The starting design is a 112-residue nanobody set against a SUF system NifU family Fe-S cluster assembly protein from Verrucomicrobiota. It rests on a mostly helical face of the target, using all three CDR loops and part of its framework. All structures and outcomes here come from model predictions, with nothing measured by experiment.

Target sequence: MNSELKALYRDTLLKHSREPKNKRVLKDADAYFELKNPLCGDLITLYLKVSRRMVSEATFEAQCCSICMASASMLTEQITQSDIEGGIEFADSLIESLLQPGFSIATLENEDIQSLAGVKSFPSRIRCATLPWEAFKGAVSRLI

Starting nanobody: EVQLVESGGGLVQAGGSLRLSCVASGIDIEKAYMAWYRQPPGNERDWVATITPRRTFYADSVKGRFTVSRDNAKNTLYLQMNSLEPEDTATYYCWDYYHQIWGQGTLVTVSS

The two are predicted to dock like this:
């Protein structure tokens, strides 16, 4: 197993990729957004249900790598019961943090999400981690 | 079609300055997430700086000496390099996050 794979696979990340949270179609979603990474073929659809500007339910379906699967799982847990604006700010902060190779992701106050930090050293893998968060921003844009 | 073309590299004495350009086609540079990387001779490609629509970030080794900026009218990303050191010698590449593409690179050589 090469060092790239070892650096990317933490216990937390593997757990989320093998047993992802909230992986299902949400038939009564208020918005959804499908996004494909053309470089690697990762495909995700994020579904949102919103009440009083809070995300009441977030689910997804995906055909994607382990990193993207884990990131989507973590996203649904992070943004459920968050206000929409806070969710967008978190997504922007995550994407920017992962675009700074060599810097700590510790300022994000979610220990599971910190397991994504390994992608910072591999530009071709960054979007595996960020694709679900882009889809979240896309789904939010359709609520307006 | 999406394309990045770097230019502005060359030979410069230590302590000198140089400005690199990255002309973007098919990318709205104002809304882009972009970065500069460099590859020293015989070494792996290292991150230098990132620019997003709302802020910029720098590697510790260049902070205070290098500045990333953009010119939306020319759809061009710049890297201003001041107080250059021989350790800054590298091929410099610009990179676009959304399309996952690199430019061809421009060589910077800093002589002692």
């Amino acid at each position: 197993m090469n060092s790239e794979l070892k650096a990317l696979y933490r216990d937390t990340l593997l757990k989320h990729s093998r047993e992802p949270k909230n992986k299902r179609v949400l038939k009564d979603a208020d918005a959804y957004f499908e996004l494909k990474n053309p470089l690697c073929g990762d495909l995700i659809t994020l579904y949102l249900k919103v009440s009083r500007r809070m995300v009441s339910e977030a689910t997804f379906e995906a055909q994607c790598c382990s990193i993207c699967m884990a990131s989507a799982s973590m996203l649904t847990e992070q943004i459920t019961q968050s206000d929409i604006e806070g969710g967008i700010e978190f997504a922007d902060s995550l994407i920017e943090s992962l675009l700074q190779p060599g810097f700590s992701i510790a300022t994000l106050e979610n220990e599971d999400i910190q397991s994504l930090a390994g992608v910072k050293s591999f530009p071709s893998r960054i979007r595996c981690a960020t694709l679900p968060w882009e889809a979240f921003k896309g789904a939010v844009s359709r609520l307006i | 079609e999406v394309q990045l073309v770097e230019s502005g590299g060359g030979l410069v004495q230590a302590g000198g300055s140089l400005r690199l350009s990255c002309v973007a086609s098919g990318i709205d540079i104002e809304k882009a997430y972009m970065a500069w990387y460099r590859q020293p001779p015989g070494n792996e490609r290292d991150w230098v700086a990132t620019i997003t629509p709302r802020r910029t970030f720098y590697a510790d080794s260049v902070k205070g000496r290098f500045t990333v900026s953009r010119d939306n009218a020319k759809n061009t990303l710049y890297l201003q390099m001041n107080s250059l050191e021989p350790e800054d010698t590298a091929t410099y590449y610009c990179w676009d996050y959304y399309h996952q593409i690199w430019g061809q690179g421009t060589l910077v050589t800093v002589s002692s």

Numbering is sequential along each chain, rather than by an antibody scheme. The binder's Tyr33, Thr50, Trp95 and Tyr97 surround the target's Leu99, while its Tyr37, Trp95 and Trp102 cover the target's Pro123. In CDR2, Arg54 and Arg55 face an acidic helix carrying the target's Glu89, Asp92 and Glu96. Mutations always refer to the binder.

## Variant 1: positions 30, 31 and 100

Glu30 to Ser and Lys31 to Asn in CDR1, with Gln100 to Asn in CDR3, are expected to enhance affinity. Neither CDR1 position touches the target consistently, before or after. The shorter Asn100 keeps glutamine's contact with the target's Leu39 and adds Ser124, although the binder's Thr52 loses a hydrogen bond to the target's Glu96. A snugger fit at 100 may explain the gain, but the mutations arrive together. All three carry forward.

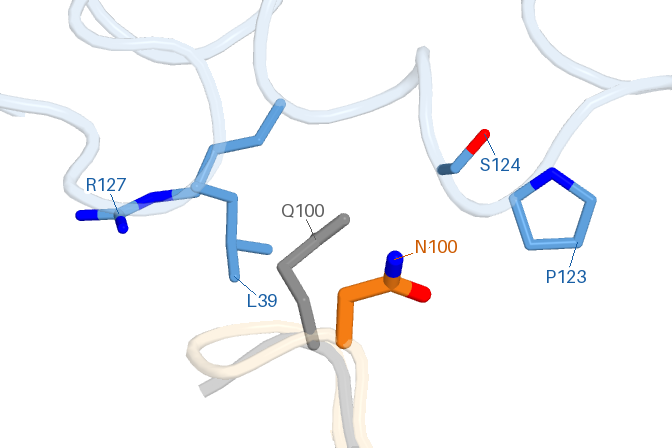
Gln100 to Asn near the target's Leu39, Pro123, Ser124 and Arg127, with the old side chain gray, the new one orange and target residues blue. Here and below, any dashes link polar atoms that lie close in one sampled model; the text follows the consensus of the predictions, so the two can differ.

## Variant 2: positions 54, 97 and 98

Arg54 to His in CDR2, plus Tyr97 to Arg and Tyr98 to Phe in CDR3, is far inferior by the score to the best design so far. The nanobody adopts a different pose. Arg54's salt bridges to the target's Glu89 and Glu96 give way to a histidine that only grazes Glu89. Tyr97 had hydrogen-bonded to the target's Thr130 and Glu134, whereas Arg97 pairs with its Asp83, and position 98 moves from the target's Arg127 to Phe90. These new contacts apparently cannot replace the old ones.

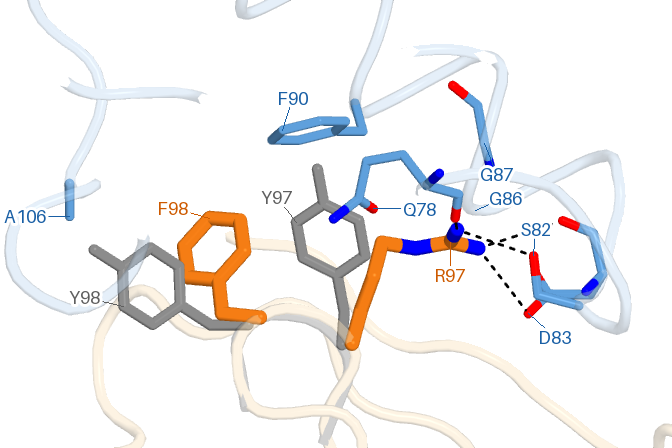
Tyr97 to Arg and Tyr98 to Phe, with the old binder laid onto the new pose, near the target's Gln78, Ser82, Asp83 and Phe90.

## Variant 3: positions 33, 57 and 97

Tyr33 to Leu, Phe57 to Gln and Tyr97 to Gln, one in each CDR, are predicted to be very harmful. No reliable pose emerges. Both tyrosines had lain against the target's Leu99, and Phe57 against its Glu96 and Gln100. Removing three rings at once probably strips away too much packing surface.

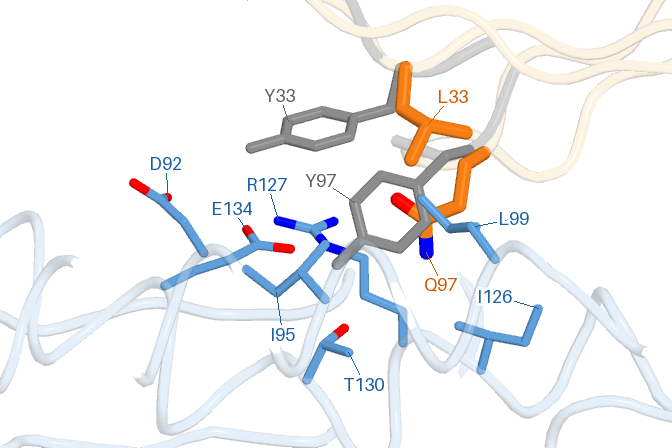
Tyr97 to Gln and Tyr33 to Leu, laid onto the earlier design's pose, near the target's Ile95, Leu99, Thr130 and Glu134.

## Variant 4: positions 52 and 57

With Thr52 to Ser and Phe57 to Val, expected affinity drops sharply, and the model cannot place the nanobody with confidence. Both original CDR2 residues rest on the target's Glu96. Their smaller replacements may leave this stretch of helix poorly covered.

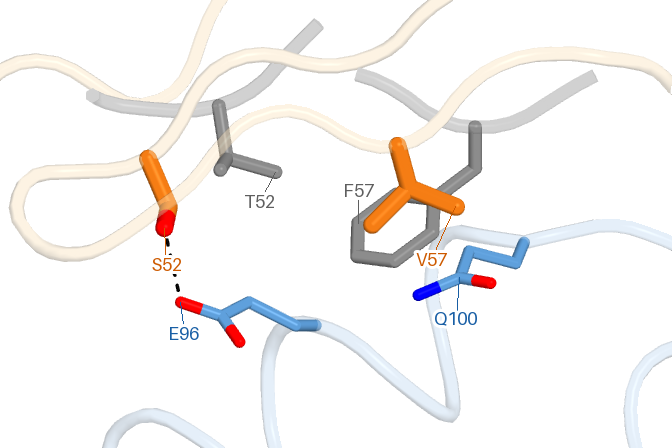
Phe57 to Val and Thr52 to Ser beside the target's Glu96 and Gln100.

## Variant 5: positions 55 and 98

Arg55 to Pro with Tyr98 to Asp scores as greatly inferior, leaving the binding pose uncertain. Proline cannot make arginine's salt bridge to the target's Glu96 and may distort CDR2. Aspartate might seem a natural partner for the target's Arg127, but Tyr98 holds that residue by packing and a backbone hydrogen bond, which a charge need not reproduce.

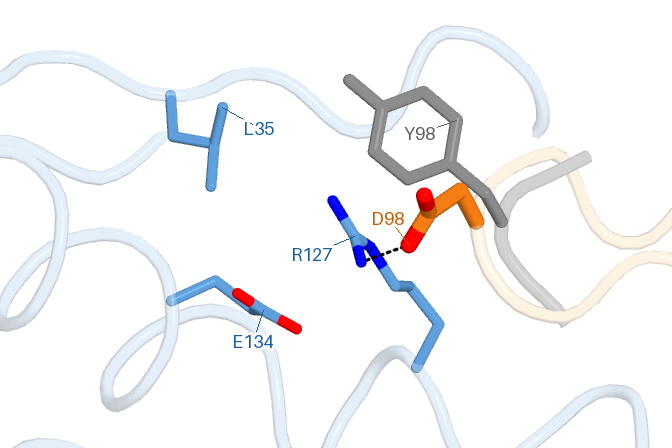
Tyr98 to Asp with the target's Leu35, Arg127 and Glu134.

## Variant 6: positions 50 and 54

The CDR2 pair Thr50 to Trp and Arg54 to Leu is expected to reduce affinity severely. There is no dependable pose to inspect. Thr50 had hydrogen-bonded to the backbone of the target's Leu99, where tryptophan may be too bulky, and leucine offers no charge to the target's Glu89 and Glu96.

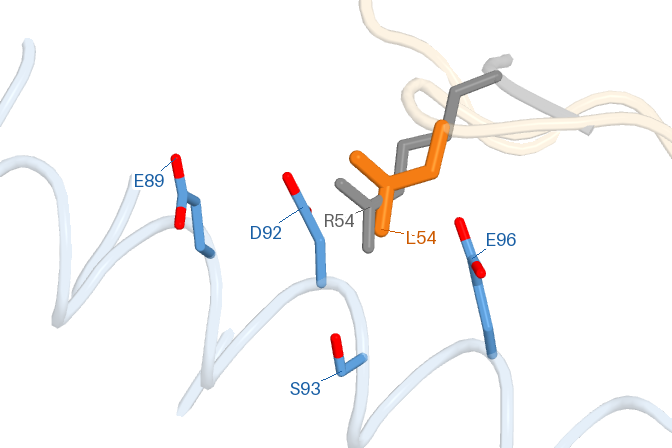
Arg54 to Leu with the target's Glu89, Asp92, Ser93 and Glu96.

## Variant 7: positions 97 and 100

Heavy harm is predicted for Tyr97 to Val and Asn100 to Glu, both in CDR3. The placement again becomes unreliable. Valine lacks the reach and hydroxyl that let tyrosine span the target's Leu99, Ile126, Thr130 and Glu134. Glutamate also brings length and charge to the spot beside the target's Leu39 and Ser124, so either mutation could contribute.

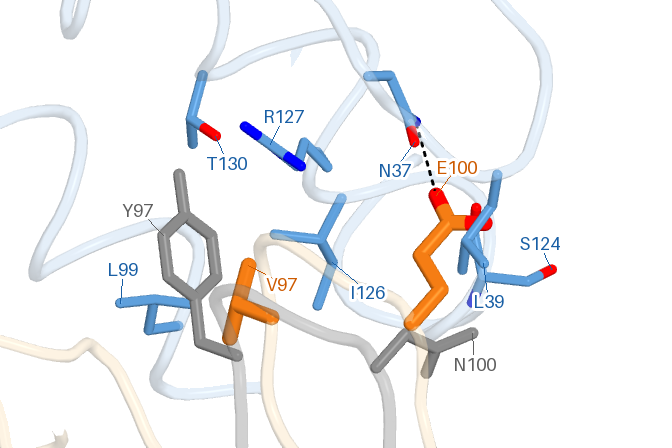
Tyr97 to Val and Asn100 to Glu near the target's Leu39, Leu99, Ser124, Ile126 and Thr130.

## Variant 8: positions 33 and 52

Tyr33 to Lys and Thr52 to Leu are inferior by the score. Lys33 still touches the target's Leu99 but loses Ile95, while Leu52 stays on its Glu96. The binder's Arg54 also loses its salt bridges to Glu89 and Glu96. Thinner hydrophobic packing and a disturbed CDR2 plausibly outweigh a new hydrogen bond from Asn100 to the backbone of the target's Ser124.

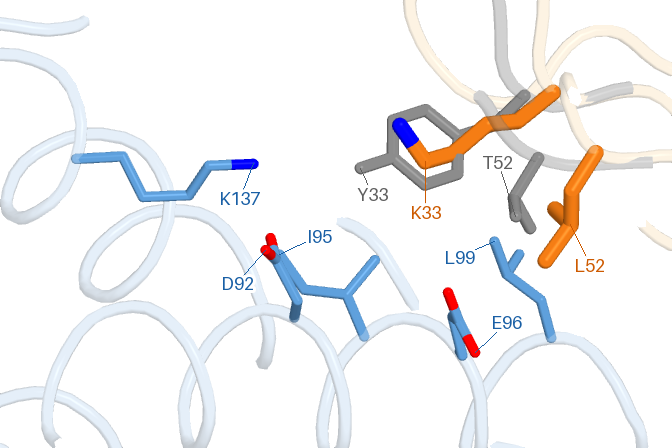
Tyr33 to Lys and Thr52 to Leu near the target's Asp92, Ile95, Glu96, Leu99 and Lys137.

## Variant 9: positions 31 and 100

Asn31 to Arg and Asn100 to Asp are predicted to be harmless, with no clear benefit. Position 31 still makes no lasting contact. Asp100 keeps the target's Ser124 and lets go of Leu39, while the binder's Arg54 gains a salt bridge to the target's Asp92. A short acidic residue seems tolerable at 100 in this pairing, but the best design so far is unchanged.

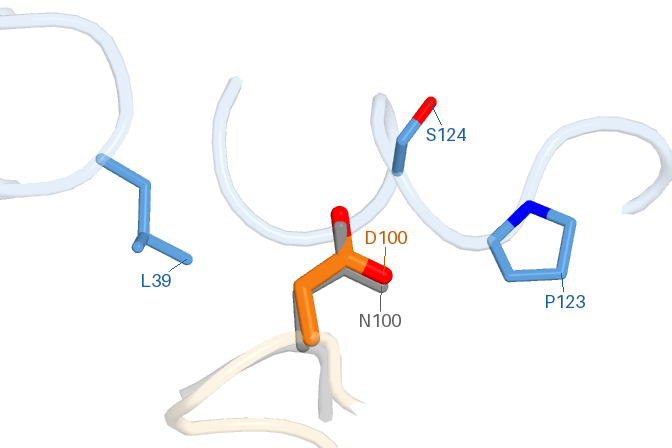
Asn100 to Asp beside the target's Leu39, Pro123 and Ser124.

## Variant 10: positions 55 and 100

Arg55 to Lys and Asn100 to Ser are predicted to be helpful. Oddly, both reduce direct contact: Lys55 only brushes the target's Glu96, where arginine made a salt bridge, and Ser100 retains its Ser124 but not Leu39. Elsewhere, Thr50 settles against the target's Leu99 and Arg54 pairs with its Asp92. Variant 9 gained those too without improving, so the contacts leave the benefit unexplained. This becomes the best design so far.

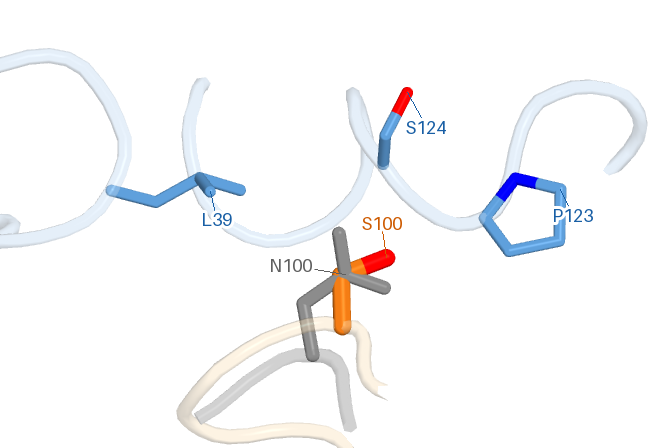
Asn100 to Ser beside the target's Leu39, Pro123 and Ser124.

## Variant 11: positions 31 and 100

A large loss of affinity is expected from Asn31 to Asp and Ser100 to Glu. Asp31 stays clear of the target. Glu100 trades the target's Ser124 for Leu39 and a hydrogen bond to Asn37, while Thr50 loses its packing against the target's Leu99. Since aspartate was tolerated at 100, length may matter more than charge there, though an effect of Asp31 cannot be excluded.

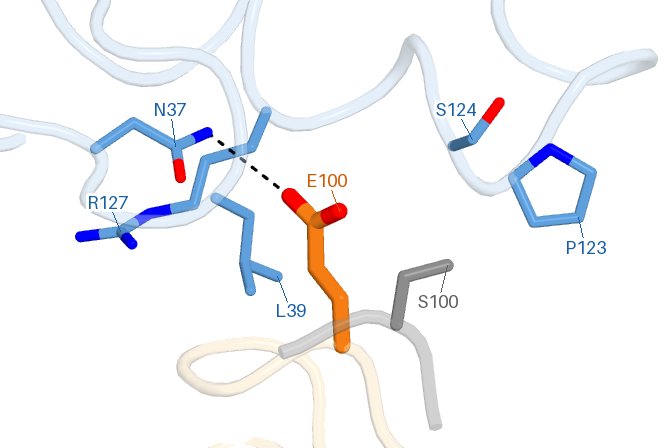
Ser100 to Glu among the target's Asn37, Leu39, Pro123, Ser124 and Arg127.

## Variant 12: positions 57, 98 and 100

Combining Phe57 to Met, Tyr98 to Asp and Ser100 to Glu gives a far inferior score and no trustworthy pose. Phe57 had covered the target's Glu96 and Gln100, Ser100 touched its Ser124, and Tyr98 only skimmed its Arg127. Both acidic replacements have appeared in earlier poor variants, so methionine's own effect is hard to judge.

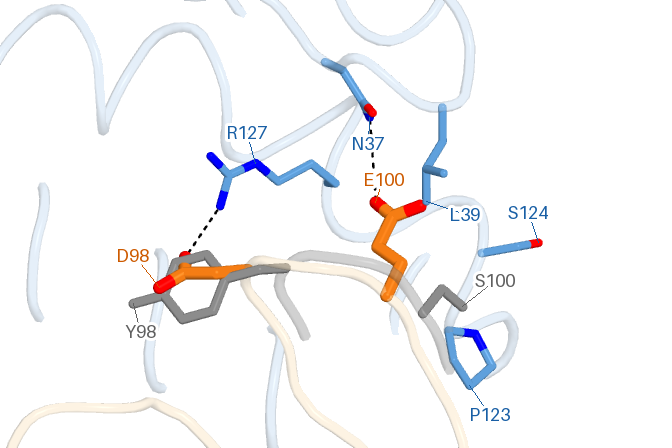
Ser100 to Glu and Tyr98 to Asp near the target's Asn37, Leu39, Pro123, Ser124 and Arg127.

## Variant 13: positions 54 and 57

Arg54 to Ile and Phe57 to Trp are expected to reduce affinity greatly. Trp57 preserves the packing on the target's Glu96 and Gln100 and adds a hydrogen bond to the latter. Ile54, however, loses hold of the target, giving up salt bridges to Glu89, Asp92 and Glu96. That seems the likelier cause, even though the binder's Lys55 now pairs with Glu96.

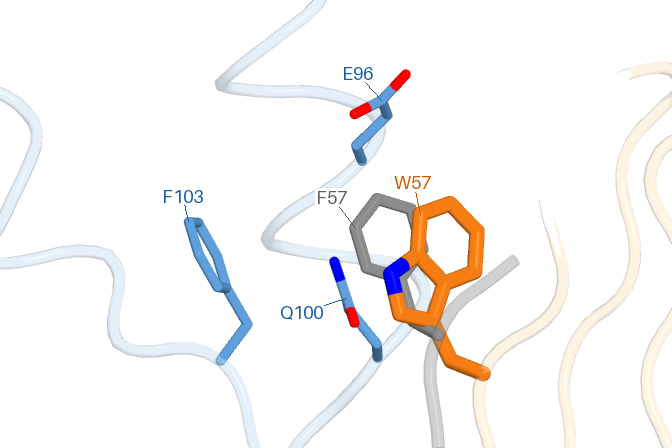
Phe57 to Trp beside the target's Glu96, Gln100 and Phe103.

## Variant 14: positions 54 and 98

The prediction for Arg54 to Ser with Tyr98 to Asp is strongly harmful, and the pose is left in doubt. Serine is too short and lacks the charge to bridge the target's acidic helix as arginine did. Aspartate also removes the ring near the target's Arg127, so the two effects cannot be separated.

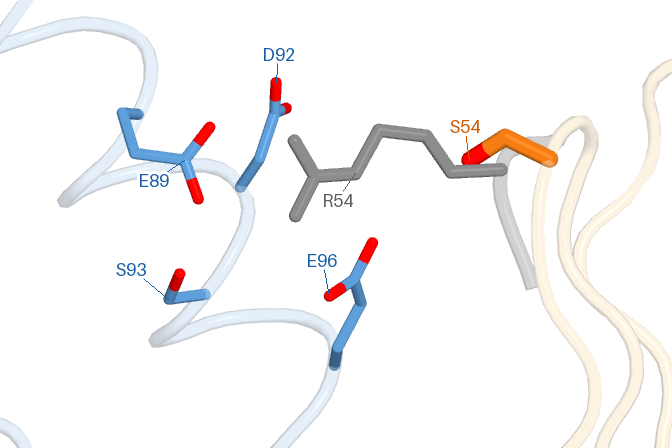
Arg54 to Ser, laid onto the earlier design's pose, with the target's Glu89, Asp92, Ser93 and Glu96.

## Variant 15: positions 57 and 99

Phe57 to Leu in CDR2 and His99 to Arg in CDR3 are superior by the score. Leu57 keeps the contacts with the target's Glu96 and Gln100, suggesting that a ring is unnecessary. His99 had only grazed the target's Leu39, whereas the longer Arg99 lies against its Pro38. The binder's Lys55 also forms a salt bridge with Glu96, perhaps given room by the smaller leucine. Either mutation could be responsible, and both are kept.

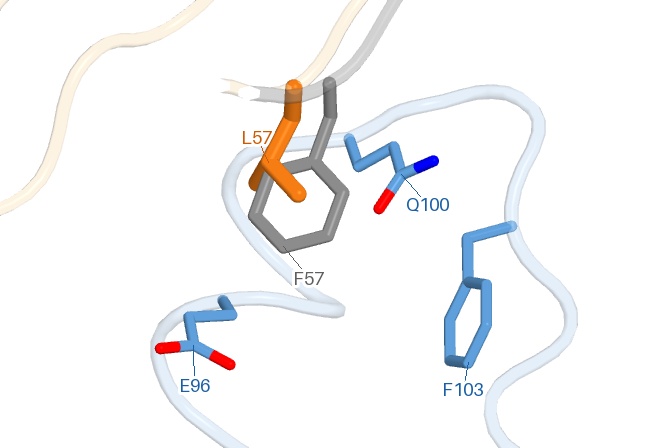
Phe57 to Leu beside the target's Glu96, Gln100 and Phe103.

## Variant 16: positions 57 and 100

Leu57 to Phe and Ser100 to Gln, which restore starting residues, are expected to reduce affinity by a wide margin. Phe57 touches the same target residues as leucine, and Gln100 adds the target's Leu39 to Ser124. Yet Lys55 loses the target's Glu96 and Arg99 loses its Pro38. The larger side chains may unsettle these neighbours, and neither is retained.

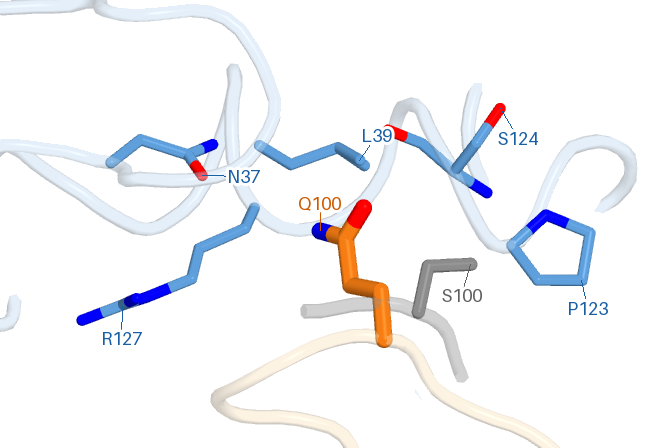
Ser100 to Gln among the target's Asn37, Leu39, Pro123, Ser124 and Arg127.

## What this target favors

The best design overall is variant 15, which has a confidently modelled interface and is far superior to the start by the score. It carries Glu30 to Ser, Lys31 to Asn, Arg55 to Lys, Phe57 to Leu, His99 to Arg and Gln100 to Ser.

Final nanobody: EVQLVESGGGLVQAGGSLRLSCVASGIDISNAYMAWYRQPPGNERDWVATITPRKTLYADSVKGRFTVSRDNAKNTLYLQMNSLEPEDTATYYCWDYYRSIWGQGTLVTVSS

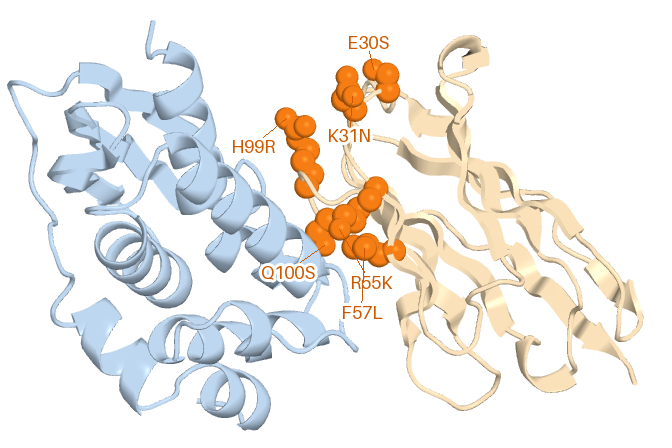
The final complex, with the target pale blue, the binder pale orange and side chains that differ from the start as orange spheres.

The predictions favor aromatic cover for the target's Leu99 and Pro123, supplied by the binder's Tyr33, Tyr37, Trp95, Tyr97 and Trp102. Tyr97 also hydrogen-bonds to the target's Thr130 and Glu134, and the small Thr50 to the backbone of Leu99. The target's acidic helix favors long, positive side chains, especially Arg54, supported by Lys55. Leucine suits binder position 57, arginine suits 99, and a short polar residue such as serine suits 100.

The predictions argue against replacing the binder's Arg54 or Tyr97, placing aspartate at 98, or lengthening 100 to glutamate or glutamine. Each was tried only alongside other mutations, so these warnings rest on recurring patterns rather than isolated effects.